Student: The target is the bacterial small ribosomal subunit protein bS6: MESYKVRREVIKLKRTYELVVITRPSLETGEQEALIEKIRDYILSTNGKIIAEEDWGLRKFSYPIKKFDTGHYRLFVFDGKETSPKKIEASLRLNENILRHLIVHREKSYSPSPMAPKLEELDEEAEN

The starting nanobody, numbered sequentially along its chain, is: EVQLVESGGGLVQAGGSLRLSCVASGITISNSLMAWYRQPPGNERDWVATIFGGLLMYADSVKGRFTVSRDNAKNTLYLQMNSLEPEDTATYYCWDMVSDIWGQGTLVTVSS

Structure prediction before any mutation:
């Protein structure tokens, strides 16, 4: 009875979050991979568990961030504690390669969202 | 300069509907990740819904009752709120992720 009660309480404390980050454009592939690993580490350091990641690609801004006109969008879905978002956000603010972030809470289990909508922000056809 | 201006709040009876608007200037909303948040009296600001291109996300508490949409020609974000409950009483804010700008908010009061 006591061990069942303890396990039930641990399960009730789990929360599912979605983190969207915008990172600097023009990072070399190795640098980009290292940045993604660092973001994973921010999540894992709060005893979080990463459920899914989605690469939403490079996209043009309508308002520059730190003189950048584009940024790379990525989604992380993770389970964590009630205190996890504040700790993760504090770490994200200190990383100069992260331009923006958003963490939201979901009560339901994660199900894959459609890919981020295709935006025509990067007009490569302009050279045609 | 980025500005966001919400409107459409007011007093409504439970079960009723309201449509909120957020008129944006200084950004193009079709290219932006934008969200609605709400702040119930005496509480922290809670996420309500996000729109980013064709991606729509909703807090579980409003899913099926609230719909976020936009009119790109008017550069305006909307929140259609149906089947309103007293727990939906809050000041509603729109937010733009890239500029990190908030509107001043519009008050929604749902009476029973």
């Amino acid at each position: 009875m006591e061990s069942y009660k303890v396990r039930r309480e641990v399960i009730k404390l789990k929360r599912t979050y979605e983190l969207v980050v915008i990172t600097r454009p023009s990072l070399e592939t190795g640098e980009q991979e290292a940045l993604i690993e660092k973001i994973r580490d921010y999540i894992l350091s709060t005893n979080g568990k990463i459920i899914a990641e989605e690469d939403w690609g490079l996209r043009k801004f309508s308002y520059p961030i730190k003189k950048f006109d584009t940024g790379h969008y990525r989604l992380f879905v993770f389970d964590g504690k009630e205190t996890s978002p504040k700790k993760i956000e504090a770490s994200l603010r200190l990383n100069e390669n992260i331009l923006r972030h958003l963490i939201v809470h979901r009560e339901k289990s994660y199900s894959p969202s459609p890919m981020a909508p295709k935006l025509e922000e990067l007009d490569e056809e302009a050279e045609n | 300069e980025v500005q966001l201006v919400e409107s459409g709040g007011g007093l409504v009876q439970a079960g009723g509907s309201l449509r909120l608007s957020c008129v944006a200037s200084g950004i193009t909303i079709s290219n932006s990740l934008m969200a609605w948040y709400r702040q119930p009296p005496g509480n922290e600001r809670d996420w309500v819904a996000t729109i980013f291109g064709g991606l729509l996300m909703y807090a579980d508490s409003v899913k099926g009752r609230f719909t976020v949409s936009r009119d790109n020609a008017k550069n305006t974000l909307y929140l259609q709120m149906n089947s309103l409950e007293p727990e939906d009483t809050a000041t509603y804010y729109c937010w733009d992720m890239v500029s990190d700008i908030w509107g001043q908010g519009t008050l929604v009061t749902v009476s029973s």

Tutor: All structures and effects here come from computed predictions rather than measurements.

Student: What happens with S32D/M97L?

Tutor: The pair is predicted to improve binding and becomes the running best. In CDR1, Ser32 only grazed the target's Ser62, whereas Asp32 hydrogen-bonds to it, although the binder's Thr28 loses its backbone bond there. In CDR3, Met97 lay against the target's Val20, Ile22, Arg100, His101 and Leu102. The shorter Leu97 keeps Ile22 and Arg100, including a backbone hydrogen bond to the latter, while the binder's Leu33 takes over Val20 and Leu102. Either mutation could be responsible.

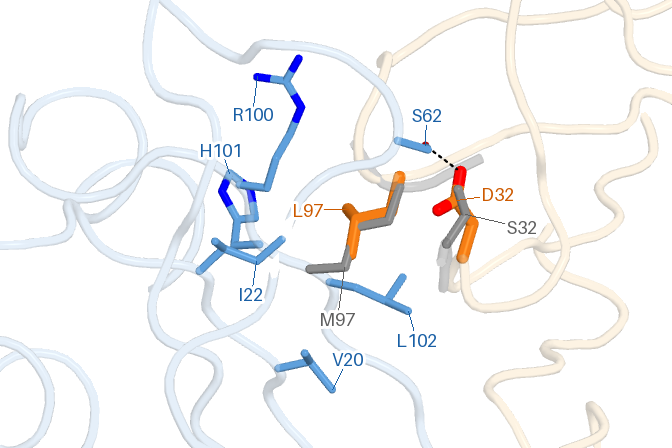
S32D/M97L near the target's Ser62, Ile22 and Arg100, with old side chains gray, new ones orange and target residues blue. Here and below, any dashes link polar atoms that lie close in one sampled model; the discussion ignores those that don't recur across predictions.

Student: How does L33V/F52Y compare with that?

Tutor: It is predicted to impair binding severely, so we keep the running best. The smaller Val33 loses the target's Val20 and hardly reaches Leu102. In CDR2, Phe52 touched the target's Trp56, Tyr73 and Met115, but Tyr52 retains only Trp56. Thinner hydrophobic packing at both sites probably outweighs the contacts gained elsewhere.

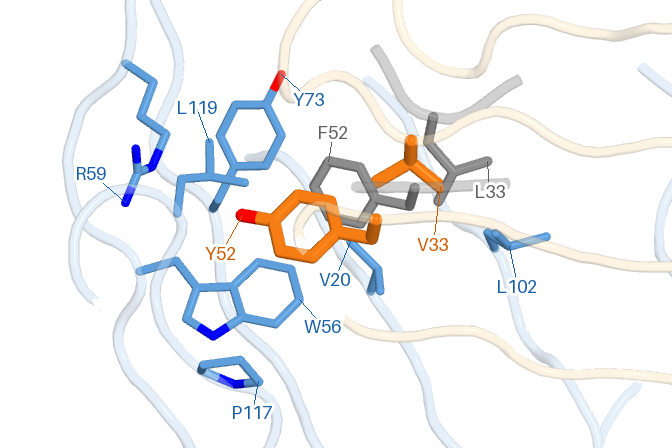
L33V/F52Y among the target's Val20, Trp56, Tyr73 and Leu102.

Student: What about V98A, in CDR3?

Tutor: That is predicted to be harmful and is dropped. Val98 nestles against the target's Phe61, Tyr63 and Ile65. Alanine keeps Ile65 and the backbone hydrogen bond to the target's Arg100 but loses both aromatic rings, suggesting that valine's two methyl groups fill useful space.

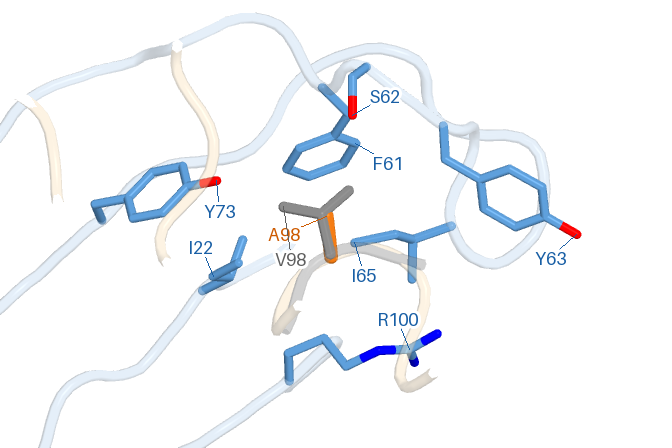
V98A beside the target's Phe61, Tyr63, Ile65 and Arg100.

Student: And D100E, further along that loop?

Tutor: It is predicted to be harmless, with no gain, so Asp100 stays. The binder's aspartate already rests against the target's Arg100, and the longer glutamate adds a salt bridge. Perhaps the cost of pulling the charges away from water cancels their attraction.

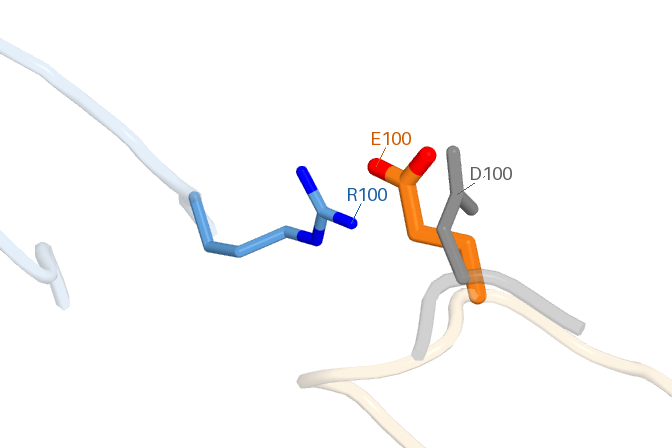
D100E next to the target's Arg100.

Student: What does D32L/F52W do?

Tutor: This design is predicted to diminish binding greatly and is discarded. It cannot be placed reliably on the target, so its contacts are unknown. Leucine's side chain cannot make Asp32's hydrogen bond to the target's Ser62, and tryptophan may be too bulky for Phe52's place by the target's Trp56, Tyr73 and Met115.

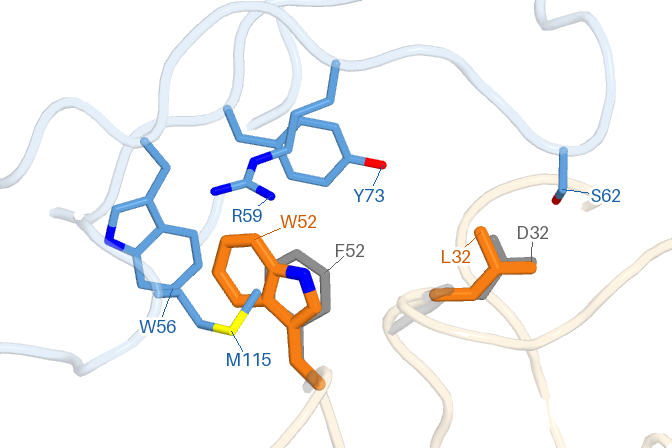
D32L/F52W laid onto the earlier design's pose, near the target's Ser62, Trp56 and Tyr73.

Student: Suppose the mutations are L33F/F52I.

Tutor: They are predicted to impair binding, and neither is kept. The nanobody adopts a different pose. Phe33 meets the target's Ile22 and Ile65 instead of Val20 and Leu102, while Ile52 leaves Trp56, Tyr73 and Met115 for Val20. Both side chains are still hydrophobic, so their shapes seem to matter too.

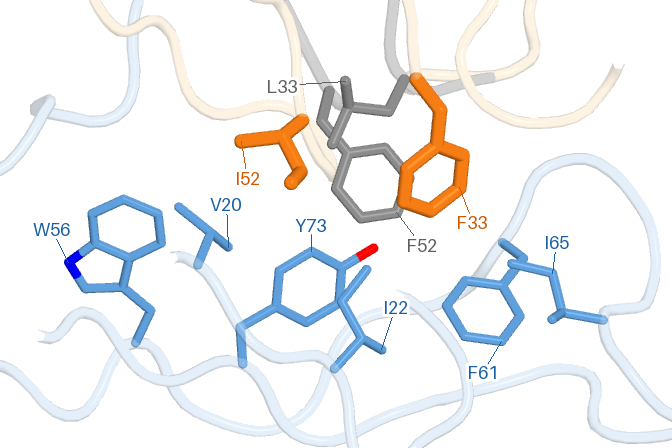
L33F/F52I with the old binder laid onto the new pose, near the target's Val20, Ile22 and Ile65.

Student: How does L97S fare?

Tutor: Serine there is predicted to be very harmful, so Leu97 remains. No dependable pose emerges. Leucine covered the target's Ile22 and part of Arg100, which a small polar side chain is poorly suited to do. As this is a lone mutation, it points to position 97 as an anchor.

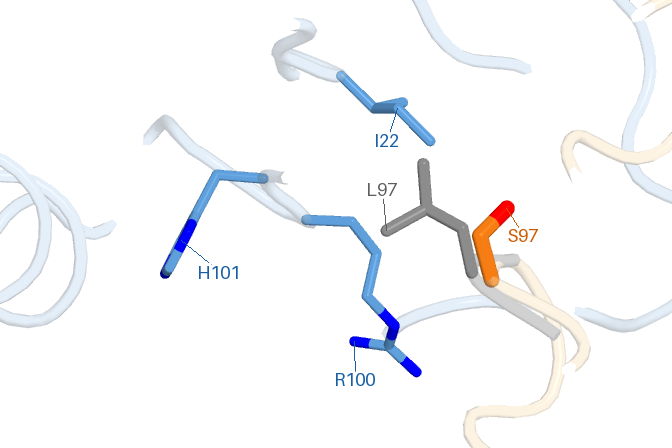
L97S by the target's Ile22, Arg100 and His101.

Student: And F52I on its own?

Tutor: It is predicted to diminish binding sharply and is rejected. Ile52 still touches the target's Trp56 and Tyr73, but Met115 is lost and the pose shifts. A branched side chain probably cannot match the broad, flat face that phenylalanine offers these aromatic neighbors.

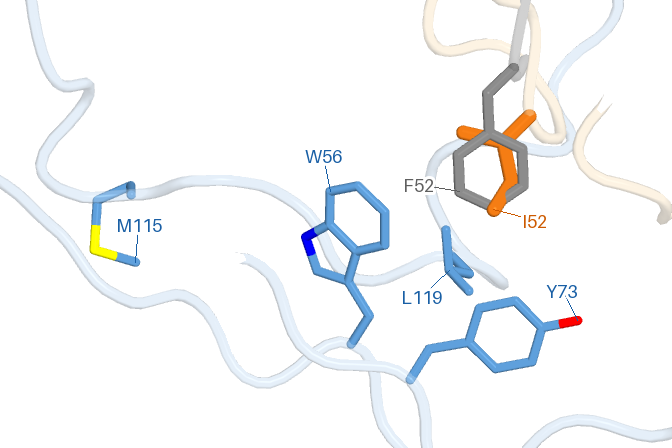
F52I beside the target's Trp56, Tyr73 and Met115.

Student: What comes of F52W/D100G?

Tutor: The combination is predicted to impair binding badly and goes no further. Its placement is too uncertain to read contacts from. Glycine removes the side chain that met the target's Arg100 and may loosen CDR3. Both designs with Trp52 have lacked a reliable pose, which casts suspicion on it, but each carries a second mutation.

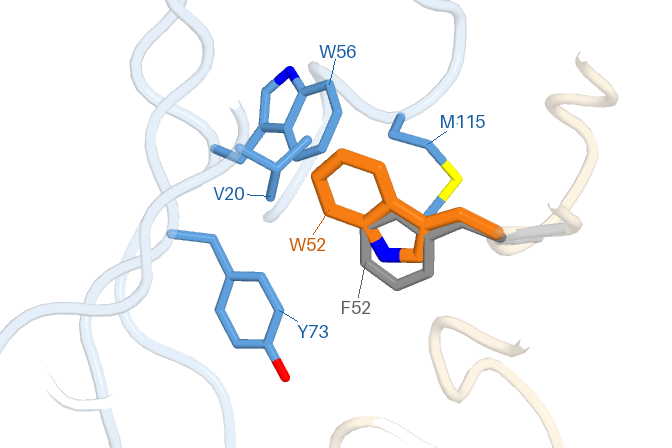
F52W laid onto the earlier design's pose, near the target's Val20, Trp56, Tyr73 and Met115.

Student: What about two tyrosines, L97Y/V98Y?

Tutor: They are predicted to be highly harmful, and the running best stands. Again there is no trustworthy pose. Leu97 and Val98 fitted against the target's Ile22, Phe61, Tyr63 and Ile65, and both made backbone bonds to its Arg100. Two large rings may crowd that arrangement.

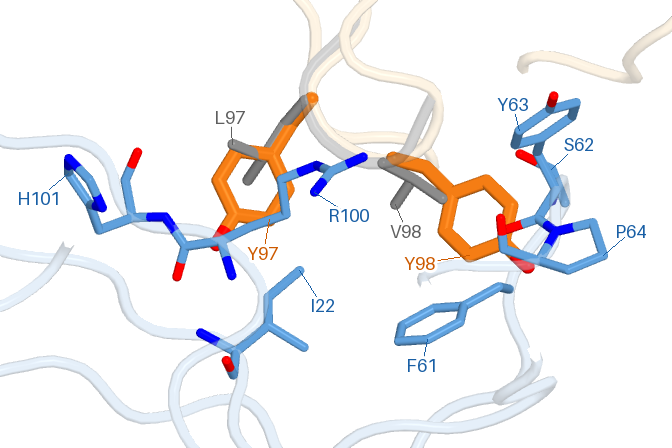
L97Y/V98Y laid onto the earlier design's pose, by the target's Ile22, Phe61, Tyr63 and Arg100.

Student: How does M57N turn out?

Tutor: This CDR2 mutation is predicted to boost binding and joins the running best. Met57 leaned on the target's Val104, whereas Asn57 hydrogen-bonds to its Glu18. An amide is a good donor for a carboxylate, and here that appears to be worth more than the hydrophobic contact it replaces.

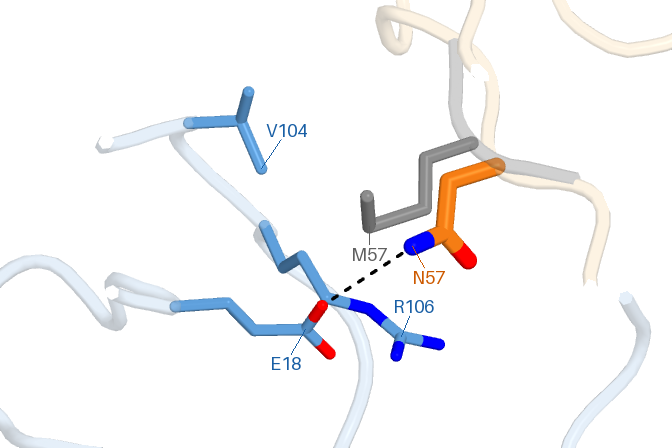
M57N near the target's Glu18, Val104 and Arg106.

Student: And G54S, in the same loop?

Tutor: It is predicted to be helpful and is carried forward. Gly54 had no consistent partner. Ser54 merely brushes the target's Pro117, and the binder's Asp60 gains contact with the target's Lys108. These small changes don't clearly explain the benefit, though serine might steady the loop.

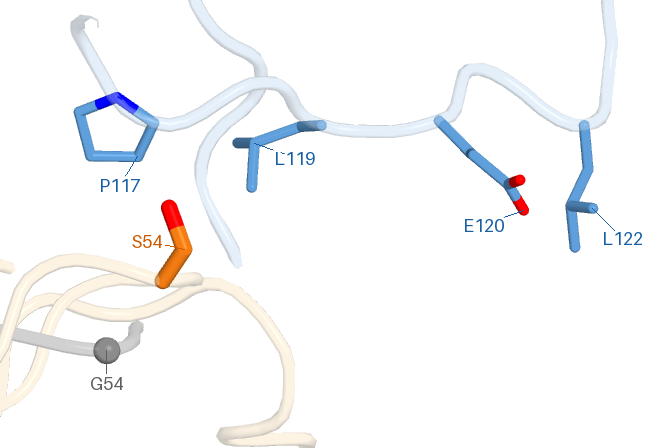
G54S near the target's Pro117 and Leu119.

Student: What is the effect of L33I/L97E?

Tutor: Together they are predicted to diminish binding drastically, so both leucines stay. No convincing pose is found. Isoleucine changes the shape that met the target's Val20, and glutamate brings a charge to the position that covered its Ile22. A poor fit for Glu97 would agree with the serine result, but Ile33 may share the blame.

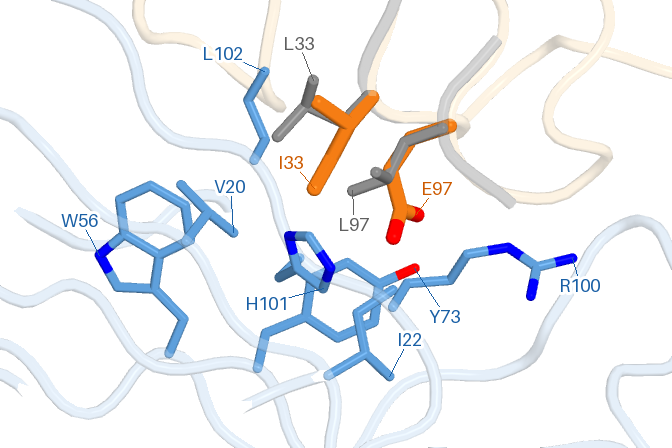
L33I/L97E laid onto the earlier design's pose, among the target's Val20, Ile22, Arg100 and Leu102.

Student: What does G53E do in CDR2?

Tutor: It is predicted to impair binding and is not retained. Gly53 had no stable contact, and Glu53 forms a salt bridge with the target's Arg59. Meanwhile, the binder's framework Asp60 loses its hydrogen bond to the backbone of the target's Glu107. The new ion pair may not repay that disturbance.

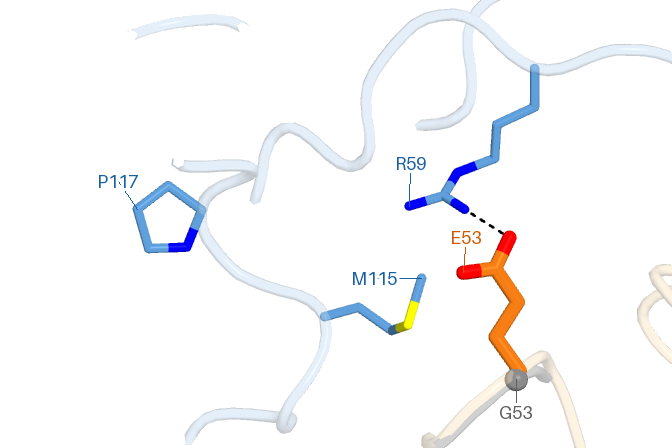
G53E beside the target's Arg59, Met115 and Pro117.

Student: How about N31D/D100E?

Tutor: That pair is predicted to leave binding about the same, so it is not adopted. Asn31 in CDR1 had no regular partner, and Asp31 only skims the target's Lys60 and Ser62. Glu100 again forms a salt bridge with the target's Arg100. The binder's Thr28 and Asp32 gain backbone-mediated bonds to Ser62, while its Ile27 loses the target's Tyr63. Extra polar contacts apparently need not add up to a gain.

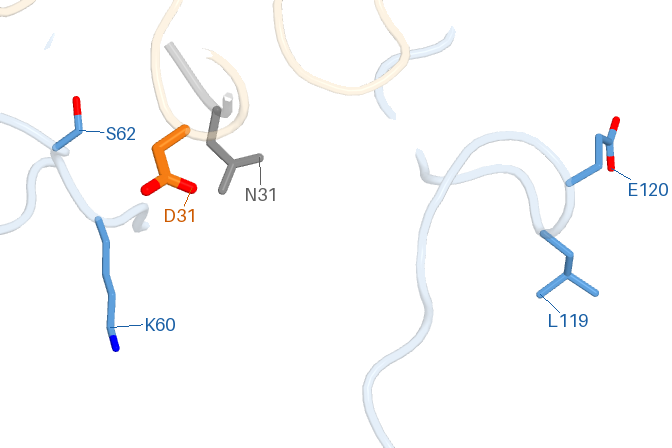
N31D near the target's Lys60 and Ser62.

Student: What happens with N31S/L55Y?

Tutor: This design is predicted to improve binding and becomes the running best. In CDR2, Leu55 touched only the target's Trp56. Tyr55 keeps that contact, adds Met115, and both lies against and hydrogen-bonds to Glu18. A ring with a hydroxyl suits such a mixed surface. Ser31 makes only glancing contact with the target's Lys60 and Ser62, and the binder's Thr28 regains its backbone bond to Ser62. Tyrosine is the likelier contributor, though it is not tested alone.

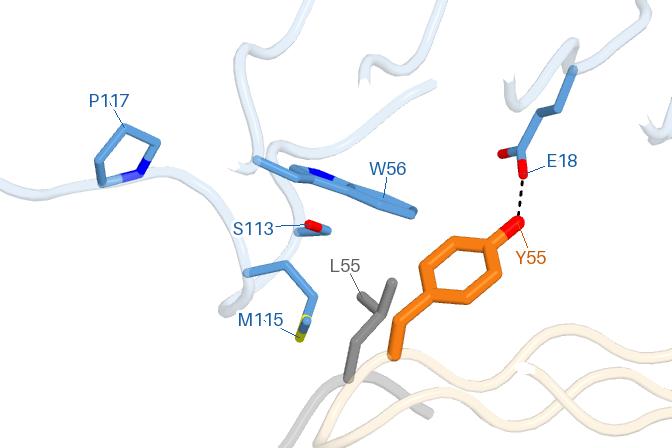
L55Y among the target's Glu18, Trp56 and Met115.

Student: And G53D/N57M on top of that?

Tutor: They are predicted to be harmless but no better, so the running best is unchanged. Gly53 scarcely reached the target's Met115, while Asp53 rests against it and forms a salt bridge with Arg59. Met57 gives up asparagine's hydrogen bond, lying instead along the target's Glu18 and Arg106. A gain and a loss may cancel, or both may matter little now that Tyr55 also bonds to Glu18.

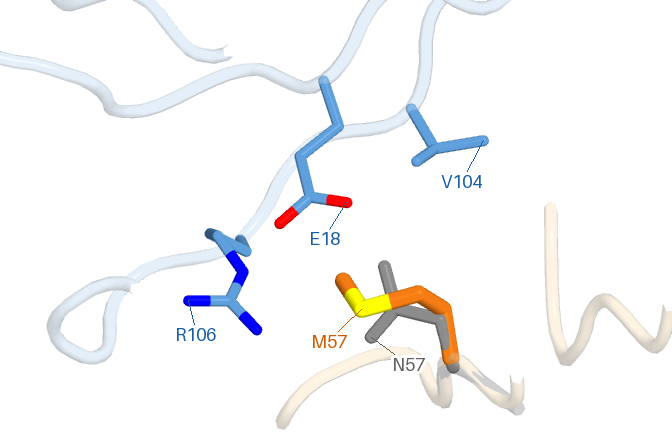
N57M near the target's Glu18, Val104 and Arg106.

Student: What about N57Q/L97V?

Tutor: The pair is predicted to be harmful and is set aside. The longer Gln57 loses the hydrogen bond to the target's Glu18, and the shorter Val97 keeps the target's Arg100 but loses Ile22. The pose shifts, giving the binder's Thr50 and Tyr55 new contacts but separating its Trp95 and Val98 from the target's Leu102 and Tyr63, respectively. Side-chain length may matter at either position.

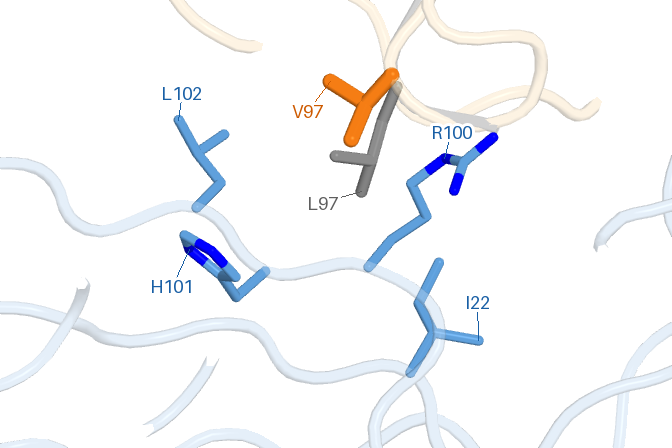
L97V by the target's Ile22, Arg100 and Leu102.

Student: How does S31G/D100Q compare?

Tutor: It is predicted to make little difference and is left out. Gly31 grazes the target's Lys60 and Tyr73, much as serine grazed Lys60 and Ser62. Gln100 lies more fully against the target's Arg100 than aspartate did. Neither the binder's hydroxyl at 31 nor its charge at 100 looks essential.

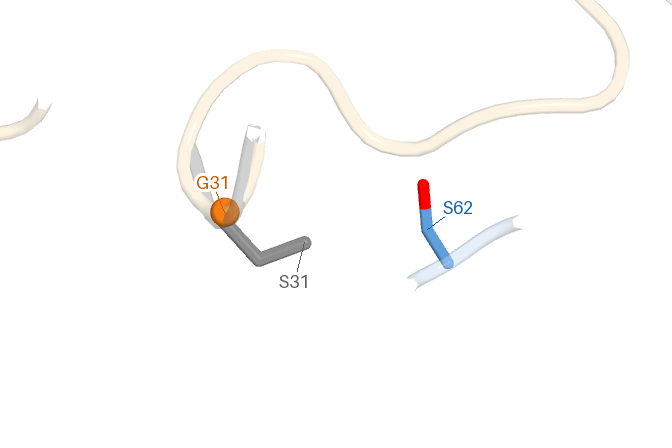
S31G near the target's Ser62.

Student: Which design is best overall?

Tutor: The one carrying N31S/S32D/G54S/L55Y/M57N/M97L, which is predicted to bind far better than the start and has a confidently modelled interface: EVQLVESGGGLVQAGGSLRLSCVASGITISSDLMAWYRQPPGNERDWVATIFGSYLNYADSVKGRFTVSRDNAKNTLYLQMNSLEPEDTATYYCWDLVSDIWGQGTLVTVSS

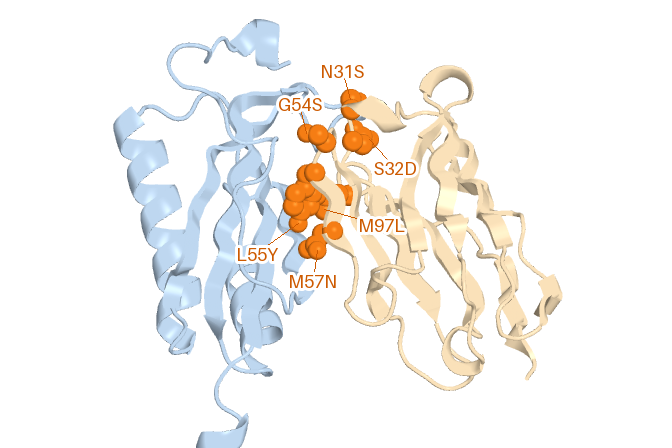
The whole final complex, with the target pale blue, the binder pale orange and the side chains that differ from the start as orange spheres.

Student: So what does this target want from a binder?

Tutor: The predictions favor closely fitted hydrophobic side chains. In the binder, that means Leu97 against the target's Ile22 and Arg100, Val98 against Phe61, Tyr63 and Ile65, and Phe52 against Trp56, Arg59, Tyr73 and Met115. Leu33 covers the target's Val20 and Leu102, though it is only varied alongside other mutations.

Around this core, they favor hydrogen-bonding groups: Asn57 and probably Tyr55 for the target's Glu18, and possibly Asp32 for its Ser62. Serine is preferred to glycine at binder position 54, while 31 and 100 tolerate several residues.

They argue against a small polar residue at 97, shrinking 98 or replacing the phenylalanine at 52, and less certainly against large rings at 97 and 98. Added salt bridges to the target's Arg59 or Arg100 bring no predicted gain in these designs.